# Reading an antibody interface with a bacterial MIP18 family-like domain-containing protein

Target sequence, possibly one domain of the full protein: METTTLTEAELKEEIVKAIKRVYDPEIPVDVYELGLIYDLKIFPVNNVYVSMTLTSPSCPSAGTLPGEVEQRIREVEGVNDVSLELTFDPPYTTEMMSEEARLELGFM

Starting antibody Fv, VH and VL: VH: EVQLVQSGAEVKKPGESLKISCKGSGYGIDVLAVGWVRQMPGKGLEWMGMILPVFDLIRYSPSFQGQVTISADKSITTAYLQWSSLKASDTAMYYCARTRYDGHVALLGPWGQGTLVTVSS VL: DIVMTQTPLSSPVTLGQPASISCRSSQSLLDKLGDNALSWLQQRPGQPPRLLIYKASNRYSGVPDRFSGSGAGTDFTLKISRVEAEDVGVYYCMQSKSLPYTFGGGTKVEIK

In silico complex, binder last:
């Protein structure tokens, strides 16, 4: 009879943790800190929408990285379904990277 | 699938400039981290530095800082290693290698075929 | 800089016999993600290096299973279970824990 149910905020936090397990193969930064996630929304019955980009349209990880992100989100307890959109609008810029990631890479 | 093709062997005199190239195929070089590695005759491997063209990020080994210039031209998918004034001690084989990451661990490969640079009077 | 020390410098081996190569680092190669930032490369005569092992024990794609890596922290080993003629060359360990990346001095494997 008991159902363990996360709030939307709690579920979103777990989804972000899962996304942070995914690393870009071209730079040693996870895709969330790199700024590749443009949008993350949770819809009724815990259907998850994610909009993401790559550092370049010609990125060799275009065939694999979105699938890995989707898979990590699907593995989160309580997620029902995942819809992932890959977009290059707006184009990625290095300003999208988190301050922590920029410091770790030594941009200054 | 990715191939790195380097420019041909060079015979130079001390004091001359040189720019050698590493052209990527299969993927645009503009997204690939490319490292440069020196192998002096009969010696081991030395990491010289790397470039990630998307970020205009260049990192040099301290041993090579100020001695060479690493650059890239994204429009022709090519990375470069350049000397403004060669020394006899620059005689070596120079490799480019794709630098990929699994988490924080660097994976060097595939490699270019190497460019032999000979500097002698 | 992290110093990488390989032993032996040369390993002559009878065909079909095992070979073992040691690599030690001056600092722990365990990174913040719990991975050992240690790779093994092979350089056949007249060829560029190629990646064999990453994260101390993970075989790279296309690498035969007679190659295995082990170890953690500062002490690592590459083993070839049955040396074949094509395994002749120089083997290098490499750390990618911190810049600059550094290599061991190399171990020459040859058939006696």
């Amino acid at each position: 009879m008991e159902t363990t149910t996360l709030t939307e905020a709690e579920l979103k936090e777990e989804i972000v943790k899962a996304i942070k397990r995914v690393y870009d193969p071209e730079i040693p930064v996870d895709v969330y800190e790199l700024g590749l996630i443009y949008d993350l929304k949770i819809f009724p019955v815990n259907n998850v929408y994610v909009s993401m980009t790559l550092t370049s349209p010609s990125c060799p990880s275009a065939g694999t990285l979105p699938g890995e992100v989707e898979q990590r989100i699907r593995e989160v307890e309580g997620v029902n379904d995942v819809s992932l959109e890959l977009t290059f609008d707006p184009p990625y810029t290095t300003e999208m990277m988190s301050e922590e990631a920029r410091l770790e890479l030594g941009f200054m | 699938e990715v191939q790195l093709v380097q420019s041909g062997a060079e015979v130079k005199k001390p004091g001359e400039s040189l720019k050698i190239s590493c052209k990527g195929s299969g993927y645009g070089i503009d997204v690939l981290a490319v490292g440069w590695v020196r192998q002096m005759p009969g010696k081991g491997l030395e990491w010289m530095g790397m470039i990630l063209p998307v970020f205009d990020l260049i990192r040099y080994s301290p041993s090579f800082q100020g001695q060479v210039t690493i650059s890239a031209d994204k429009s022709i998918t090519t990375a470069y290693l350049q000397w403004s004034s060669l020394k006899a001690s620059d005689t070596a084989m120079y490799y480019c290698a794709r630098t990929r990451y699994d988490g924080h661990v660097a994976l060097l490969g595939p490699w270019g075929q190497g460019t032999l640079v000979t500097v002698s009077s | 800089d992290i110093v990488m020390t390989q032993t032996p410098l040369s390993s002559p081996v009878t065909l079909g016999q095992p070979a073992s190569i040691s690599c030690r680092s001056s600092q722990s190669l365990l990174d913040k993600l719990g991975d050992n930032a240690l790779s093994w490369l092979q350089q056949r005569p007249g060829q560029p290096p190629r990646l064999l092992i990453y994260k101390a024990s993970n075989r790279y794609s296309g690498v035969p299973d007679r190659f295995s890596g082990s170890g953690a922290g500062t002490d690592f080993t590459l083993k070839i279970s049955r040396v074949e003629a094509e395994d002749v060359g120089v083997y290098y360990c490499m750390q990618s824990k911190s810049l600059p990346y550094t290599f061991g001095g190399g171990t020459k494997v040859e058939i006696k």

The site on the target is mostly loops: a stretch from Tyr23 to Pro28, which includes the acidic Glu26, and another from Thr55 to Pro60. Helices contribute Thr94, Glu104 and Leu105. Antibody residues are labelled VH or VL and numbered sequentially along each chain, while unlabelled residues belong to the target.

All structures and outcomes here are computed, so every statement about binding is a prediction rather than a measurement. Each mutant is made from and compared with the reference, meaning the best design so far.

## CDR-H3 and the Glu26 loop

VH Tyr101→Ser replaces a residue that lies against Glu26, Ile27 and Pro28 and forms a backbone-to-backbone hydrogen bond with Pro25. The calculation strongly disfavors the mutant. No reliable pose emerges, so its contacts are unknown, but serine is probably too small to cover the loop as the ring does.

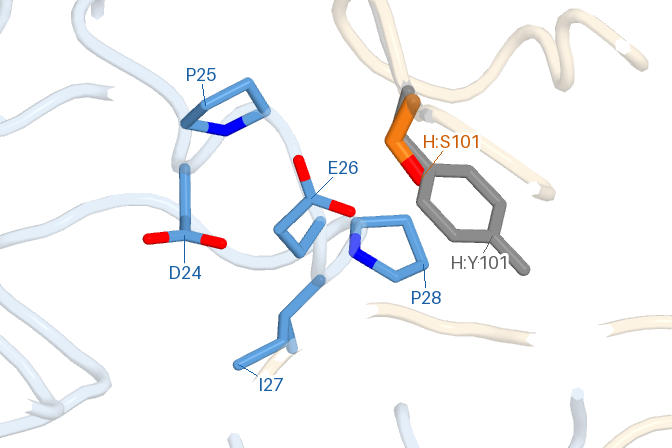
VH Tyr101→Ser, with the old side chain in gray, the new one in orange and target residues Asp24 to Pro28 in blue. Here and below, any dashes link polar atoms that lie close in one sampled model; a bond that most other predictions lack is treated as absent in the text.

VH Arg98→Ala removes the side chain that forms a salt bridge with Glu26. This too is strongly disfavored, and the complex cannot be modelled with confidence. Alanine offers neither charge nor reach, which likely leaves the target's carboxylate without its partner.

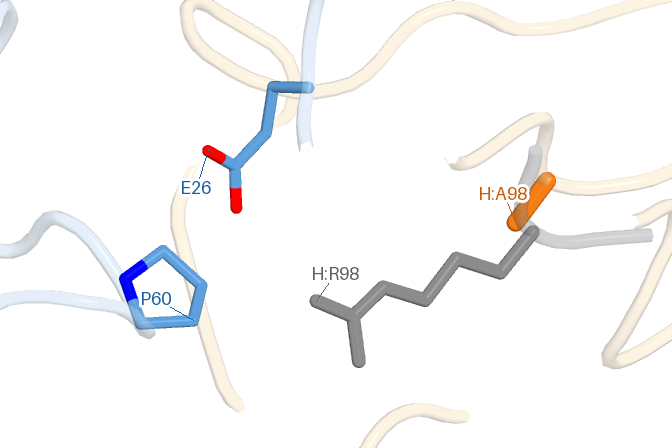
VH Arg98→Ala, with target Glu26 and Pro60.

## CDR-H1 and CDR-H2 contacts

VH Val54→Ile enlarges a residue that only grazes Thr55 and Thr94. The calculation is indifferent, and the reference stays. Isoleucine rests against Thr55, while VH Asp30 loses its hydrogen bond to Ser58, so a small gain may offset a small loss.

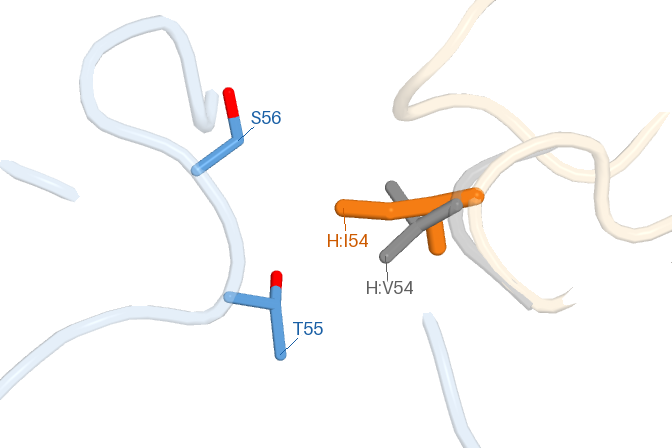
VH Val54→Ile beside target Thr55 and Ser56.

VH Tyr27→Asn replaces a ring in marginal contact with Pro60. The mutant comes out about level and is not kept. Asparagine makes no consistent contact with the target, suggesting that the ring contributes little there.

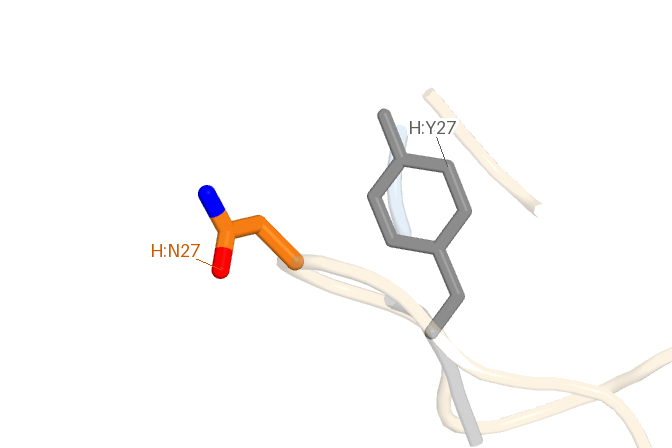
VH Tyr27→Asn, with the old binder laid onto the new pose and no target residue near enough to draw.

VH Arg59→His changes a residue that hydrogen-bonds to the backbone of Leu105. It is disfavored by the calculation. Histidine keeps that bond, but the surroundings shift: VH Phe55 and VH Leu57 meet Leu105, VH Phe55 leaves Leu34, and VH His104 trades packing against Pro28 for a hydrogen bond to Tyr23. The shorter, mostly neutral side chain may make its bond only at the cost of this rearrangement.

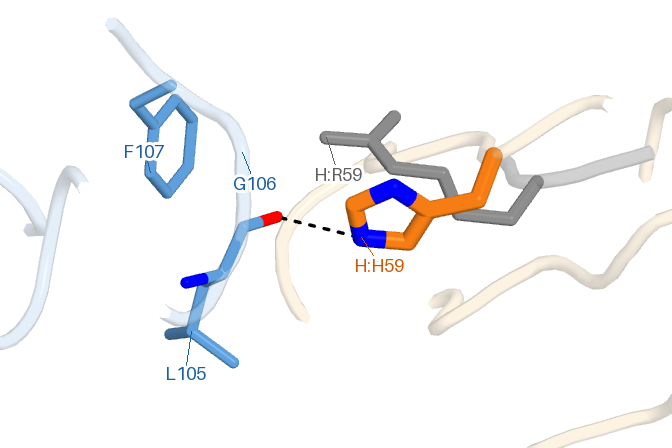
VH Arg59→His, with target Leu105, Gly106 and Phe107.

VH Asp30→Ile gives up hydrogen bonds to Ser56 and Ser58. The calculation shows no real preference, so aspartate stays. Isoleucine finds no lasting contact, which suggests those bonds are worth little, as is common where water competes for polar groups.

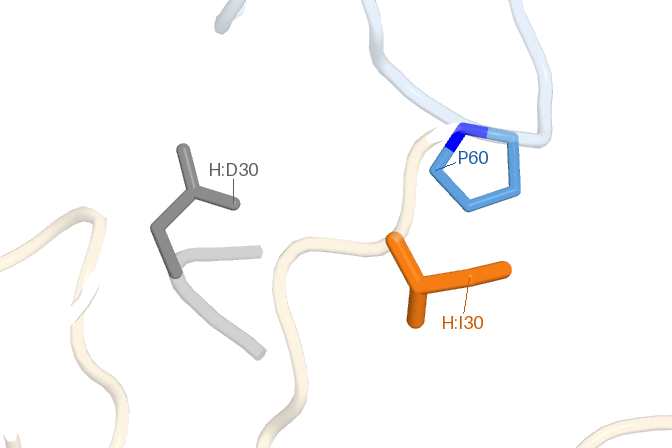
VH Asp30→Ile near target Pro60, with the old binder laid onto the new pose.

## Around Tyr23, Ser56 and Ile27

VH His104→Leu alters a side chain that sits against Tyr23 and Pro28. The calculation favors this mutant, and it becomes the reference. Leucine touches the same residues, so the gain probably comes from chemistry: an aromatic ring and a proline offer a largely nonpolar surface, and leucine covers it without the cost of stripping water from an imidazole.

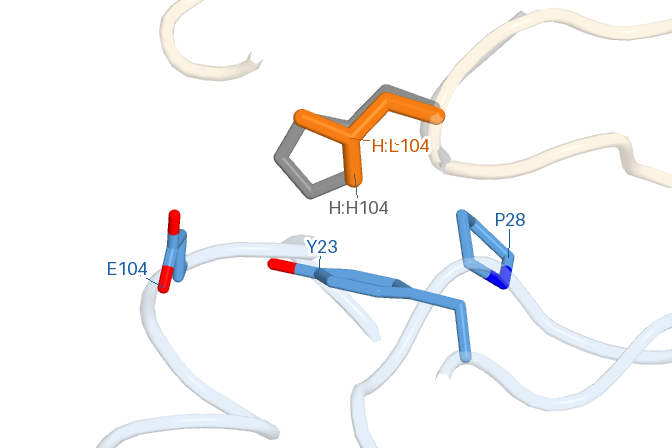
VH His104→Leu, with target Tyr23, Pro28 and Glu104.

VH Val31→Gly deletes a side chain in contact with Ser56. The outcome is essentially unchanged, and valine is retained. Glycine merely brushes Glu26, so the packing against Ser56 appears dispensable.

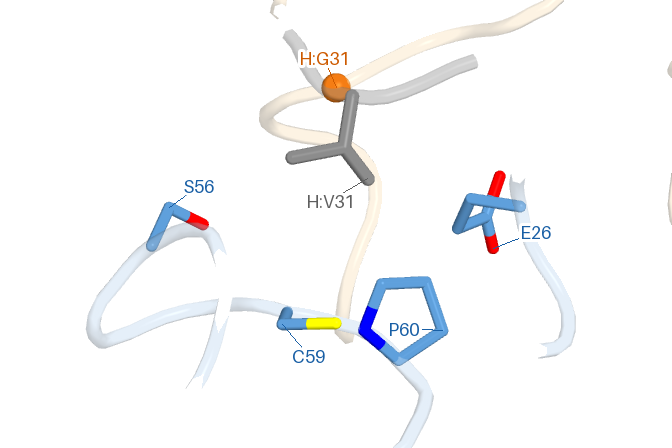
VH Val31→Gly, with target Glu26, Ser56, Cys59 and Pro60.

VH Phe55→Ile replaces a ring that reaches Ile27, Leu34, Thr55, Tyr92, Thr94 and Met97. The change is favored and joins VH Leu104 in the reference. Isoleucine packs against just Ile27 and Thr94, while VH Val54 gains contact with Thr55 and VH Tyr101 loses it with Ile27. The contacts alone do not explain the gain, though a smaller side chain may let CDR-H2 settle more comfortably.

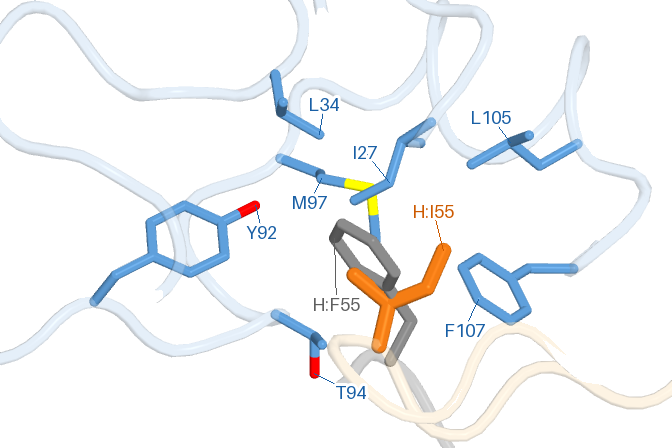
VH Phe55→Ile among target Ile27, Leu34, Tyr92, Thr94, Met97, Leu105 and Phe107.

## The Pro25 and Ser58 loops

VH Tyr101→Val changes the residue that now lies along Pro25, Glu26 and Pro28, with its backbone bonded to that of Pro25. The mutant is strongly disfavored. Valine preserves all these contacts and adds Ile27, so its partners do not account for the drop. Together with the serine result, this suggests that the size and shape of tyrosine matter beyond the backbone bond.

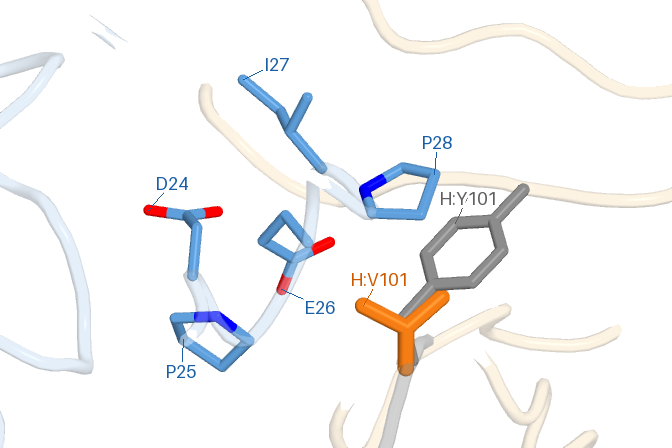
VH Tyr101→Val against target residues Asp24 to Pro28.

VH Asp30→Phe puts a ring where aspartate, in the current reference, rests against Ser58. The calculation disfavors it. Phenylalanine contacts Ser56 and Ser58, and VH Ile55 picks up Met97. Since isoleucine is tolerated here in an earlier reference, the trouble is more likely aromatic bulk beside small polar residues than loss of charge.

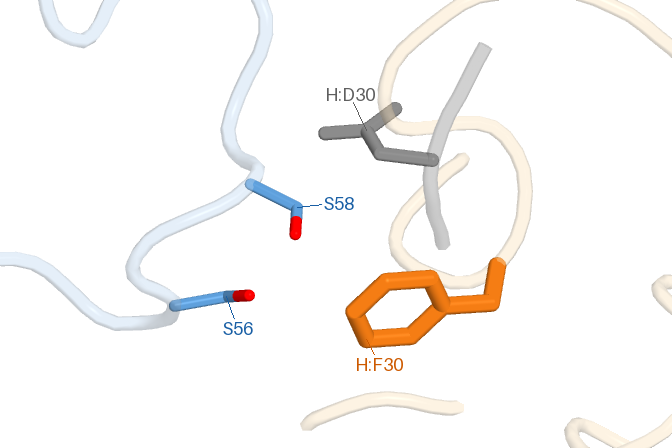
VH Asp30→Phe by target Ser56 and Ser58, with the old binder laid onto the new pose.

## CDR-H2 at Leu105 and Ile27

VH Arg59→Lys swaps the basic residue bonded to the Leu105 backbone for another. It is neither favored nor disfavored, and arginine remains. Lysine makes the same hydrogen bond. Because histidine also makes it yet fares worse, length or positive charge is probably what this position needs.

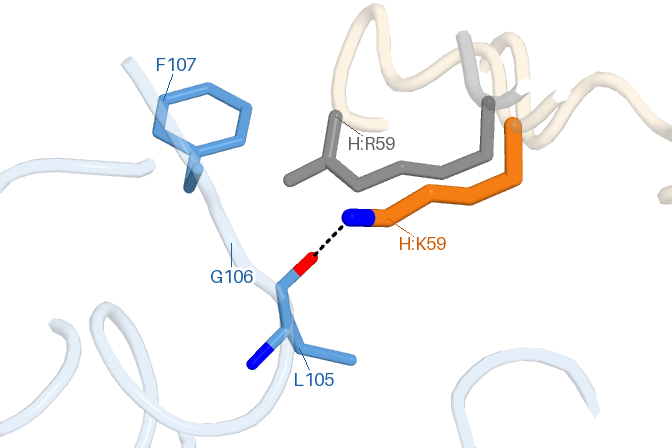
VH Arg59→Lys, with target Leu105, Gly106 and Phe107.

VH Leu52→Asn introduces an amide where leucine leans on Ile27. The calculation rates the two about equally, leaving the reference as it is. Asparagine hydrogen-bonds to the Glu26 backbone, VH Tyr27 meets Pro60, and VH Ile55 reaches Met97 and Phe107. These additions plausibly make up for the lost nonpolar contact.

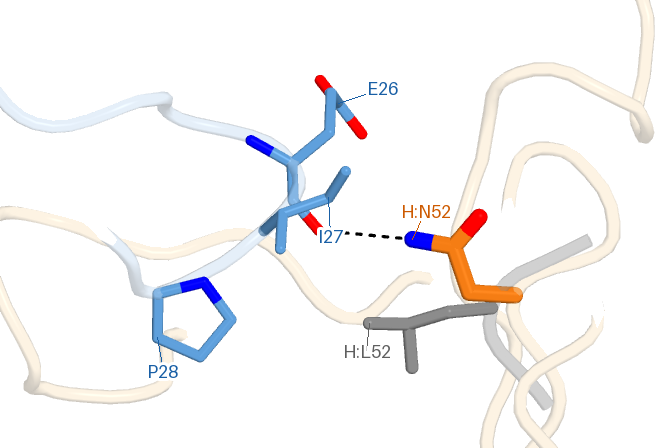
VH Leu52→Asn beside target Glu26, Ile27 and Pro28.

## Along the Tyr23 to Pro28 loop

VH Leu104→Phe enlarges the side chain covering Tyr23 and Pro28. This mutant is disfavored. The ring keeps both partners and extends to Glu104, while VH Arg100 gains contact with Pro25 and VH Leu52 comes away from Ile27. A rigid ring may fit less well than leucine and nudge the neighboring loops, so hydrophobicity alone seems insufficient.

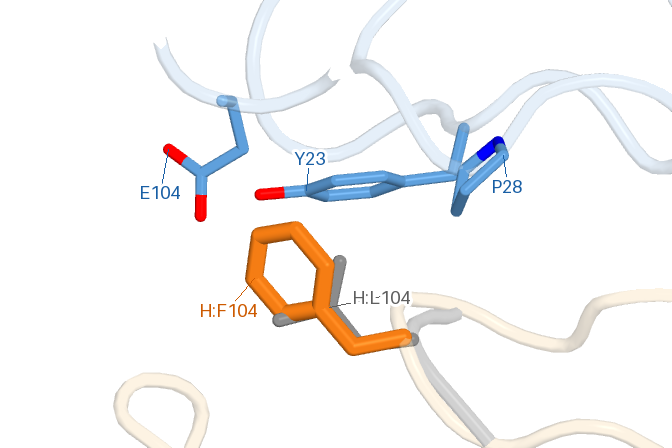
VH Leu104→Phe, with target Tyr23, Pro28 and Glu104.

VH Ala33→Arg places a long, positive side chain where alanine only skims Glu26. The calculation strongly disfavors it. The arginine's backbone hydrogen-bonds to Glu26 and its side chain to the Glu26 backbone, but no salt bridge appears. VH Tyr27 and VH Val31 gain contact with Pro60, VH Leu52 meets Glu26, and VH Val54 leaves Thr55. Crowding, or a second positive charge near VH Arg98, may outweigh the new bonds.

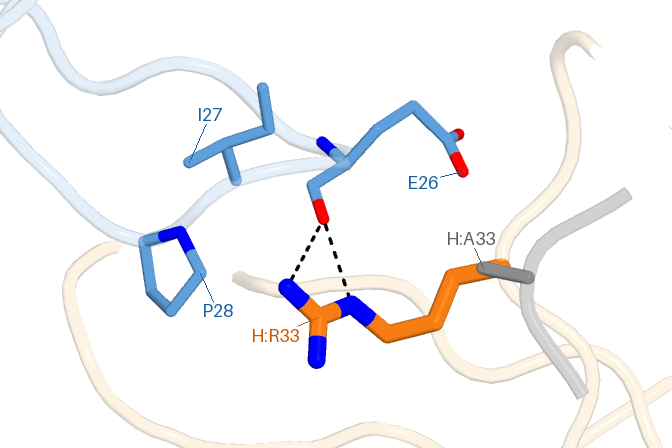
VH Ala33→Arg, with target Glu26, Ile27 and Pro28.

## The whole interface

The best design carries VH His104→Leu + VH Phe55→Ile. The calculation strongly favors it over the start and models its interface with confidence.

Final sequence: VH: EVQLVQSGAEVKKPGESLKISCKGSGYGIDVLAVGWVRQMPGKGLEWMGMILPVIDLIRYSPSFQGQVTISADKSITTAYLQWSSLKASDTAMYYCARTRYDGLVALLGPWGQGTLVTVSS VL: DIVMTQTPLSSPVTLGQPASISCRSSQSLLDKLGDNALSWLQQRPGQPPRLLIYKASNRYSGVPDRFSGSGAGTDFTLKISRVEAEDVGVYYCMQSKSLPYTFGGGTKVEIK

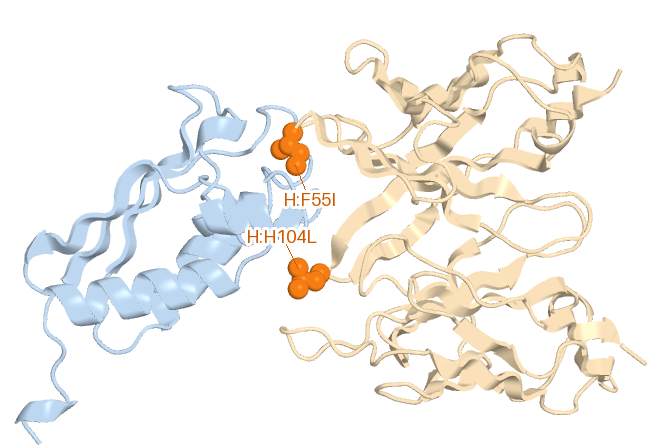
The final complex, with the target in pale blue, the binder in pale orange and the side chains that differ from the start as orange spheres.

The predictions favor a binder centered on the target's Tyr23 to Pro28 loop, with VH Arg98 pairing with Glu26 and VH Tyr101 supplying both a ring and a backbone bond to Pro25. Around these anchors they prefer medium aliphatic side chains to the rings tested: leucine at VH 104 against Tyr23 and Pro28, and isoleucine at VH 55 against Ile27 and Thr94. At VH 59, a long basic residue, arginine or lysine, suits the Leu105 backbone. The final model also has VH Leu57 against Leu105, VL Leu33 against Tyr23 and a salt bridge from VL Lys32 to Glu104, although no mutant tests them.

VH 27, 31, 52 and 54 tolerate the changes tried, and VH 30 accepts isoleucine. The predictions argue against shrinking VH Arg98 or VH Tyr101, and against histidine at VH 59, phenylalanine at VH 30 or 104, and arginine at VH 33, even where such changes add contacts.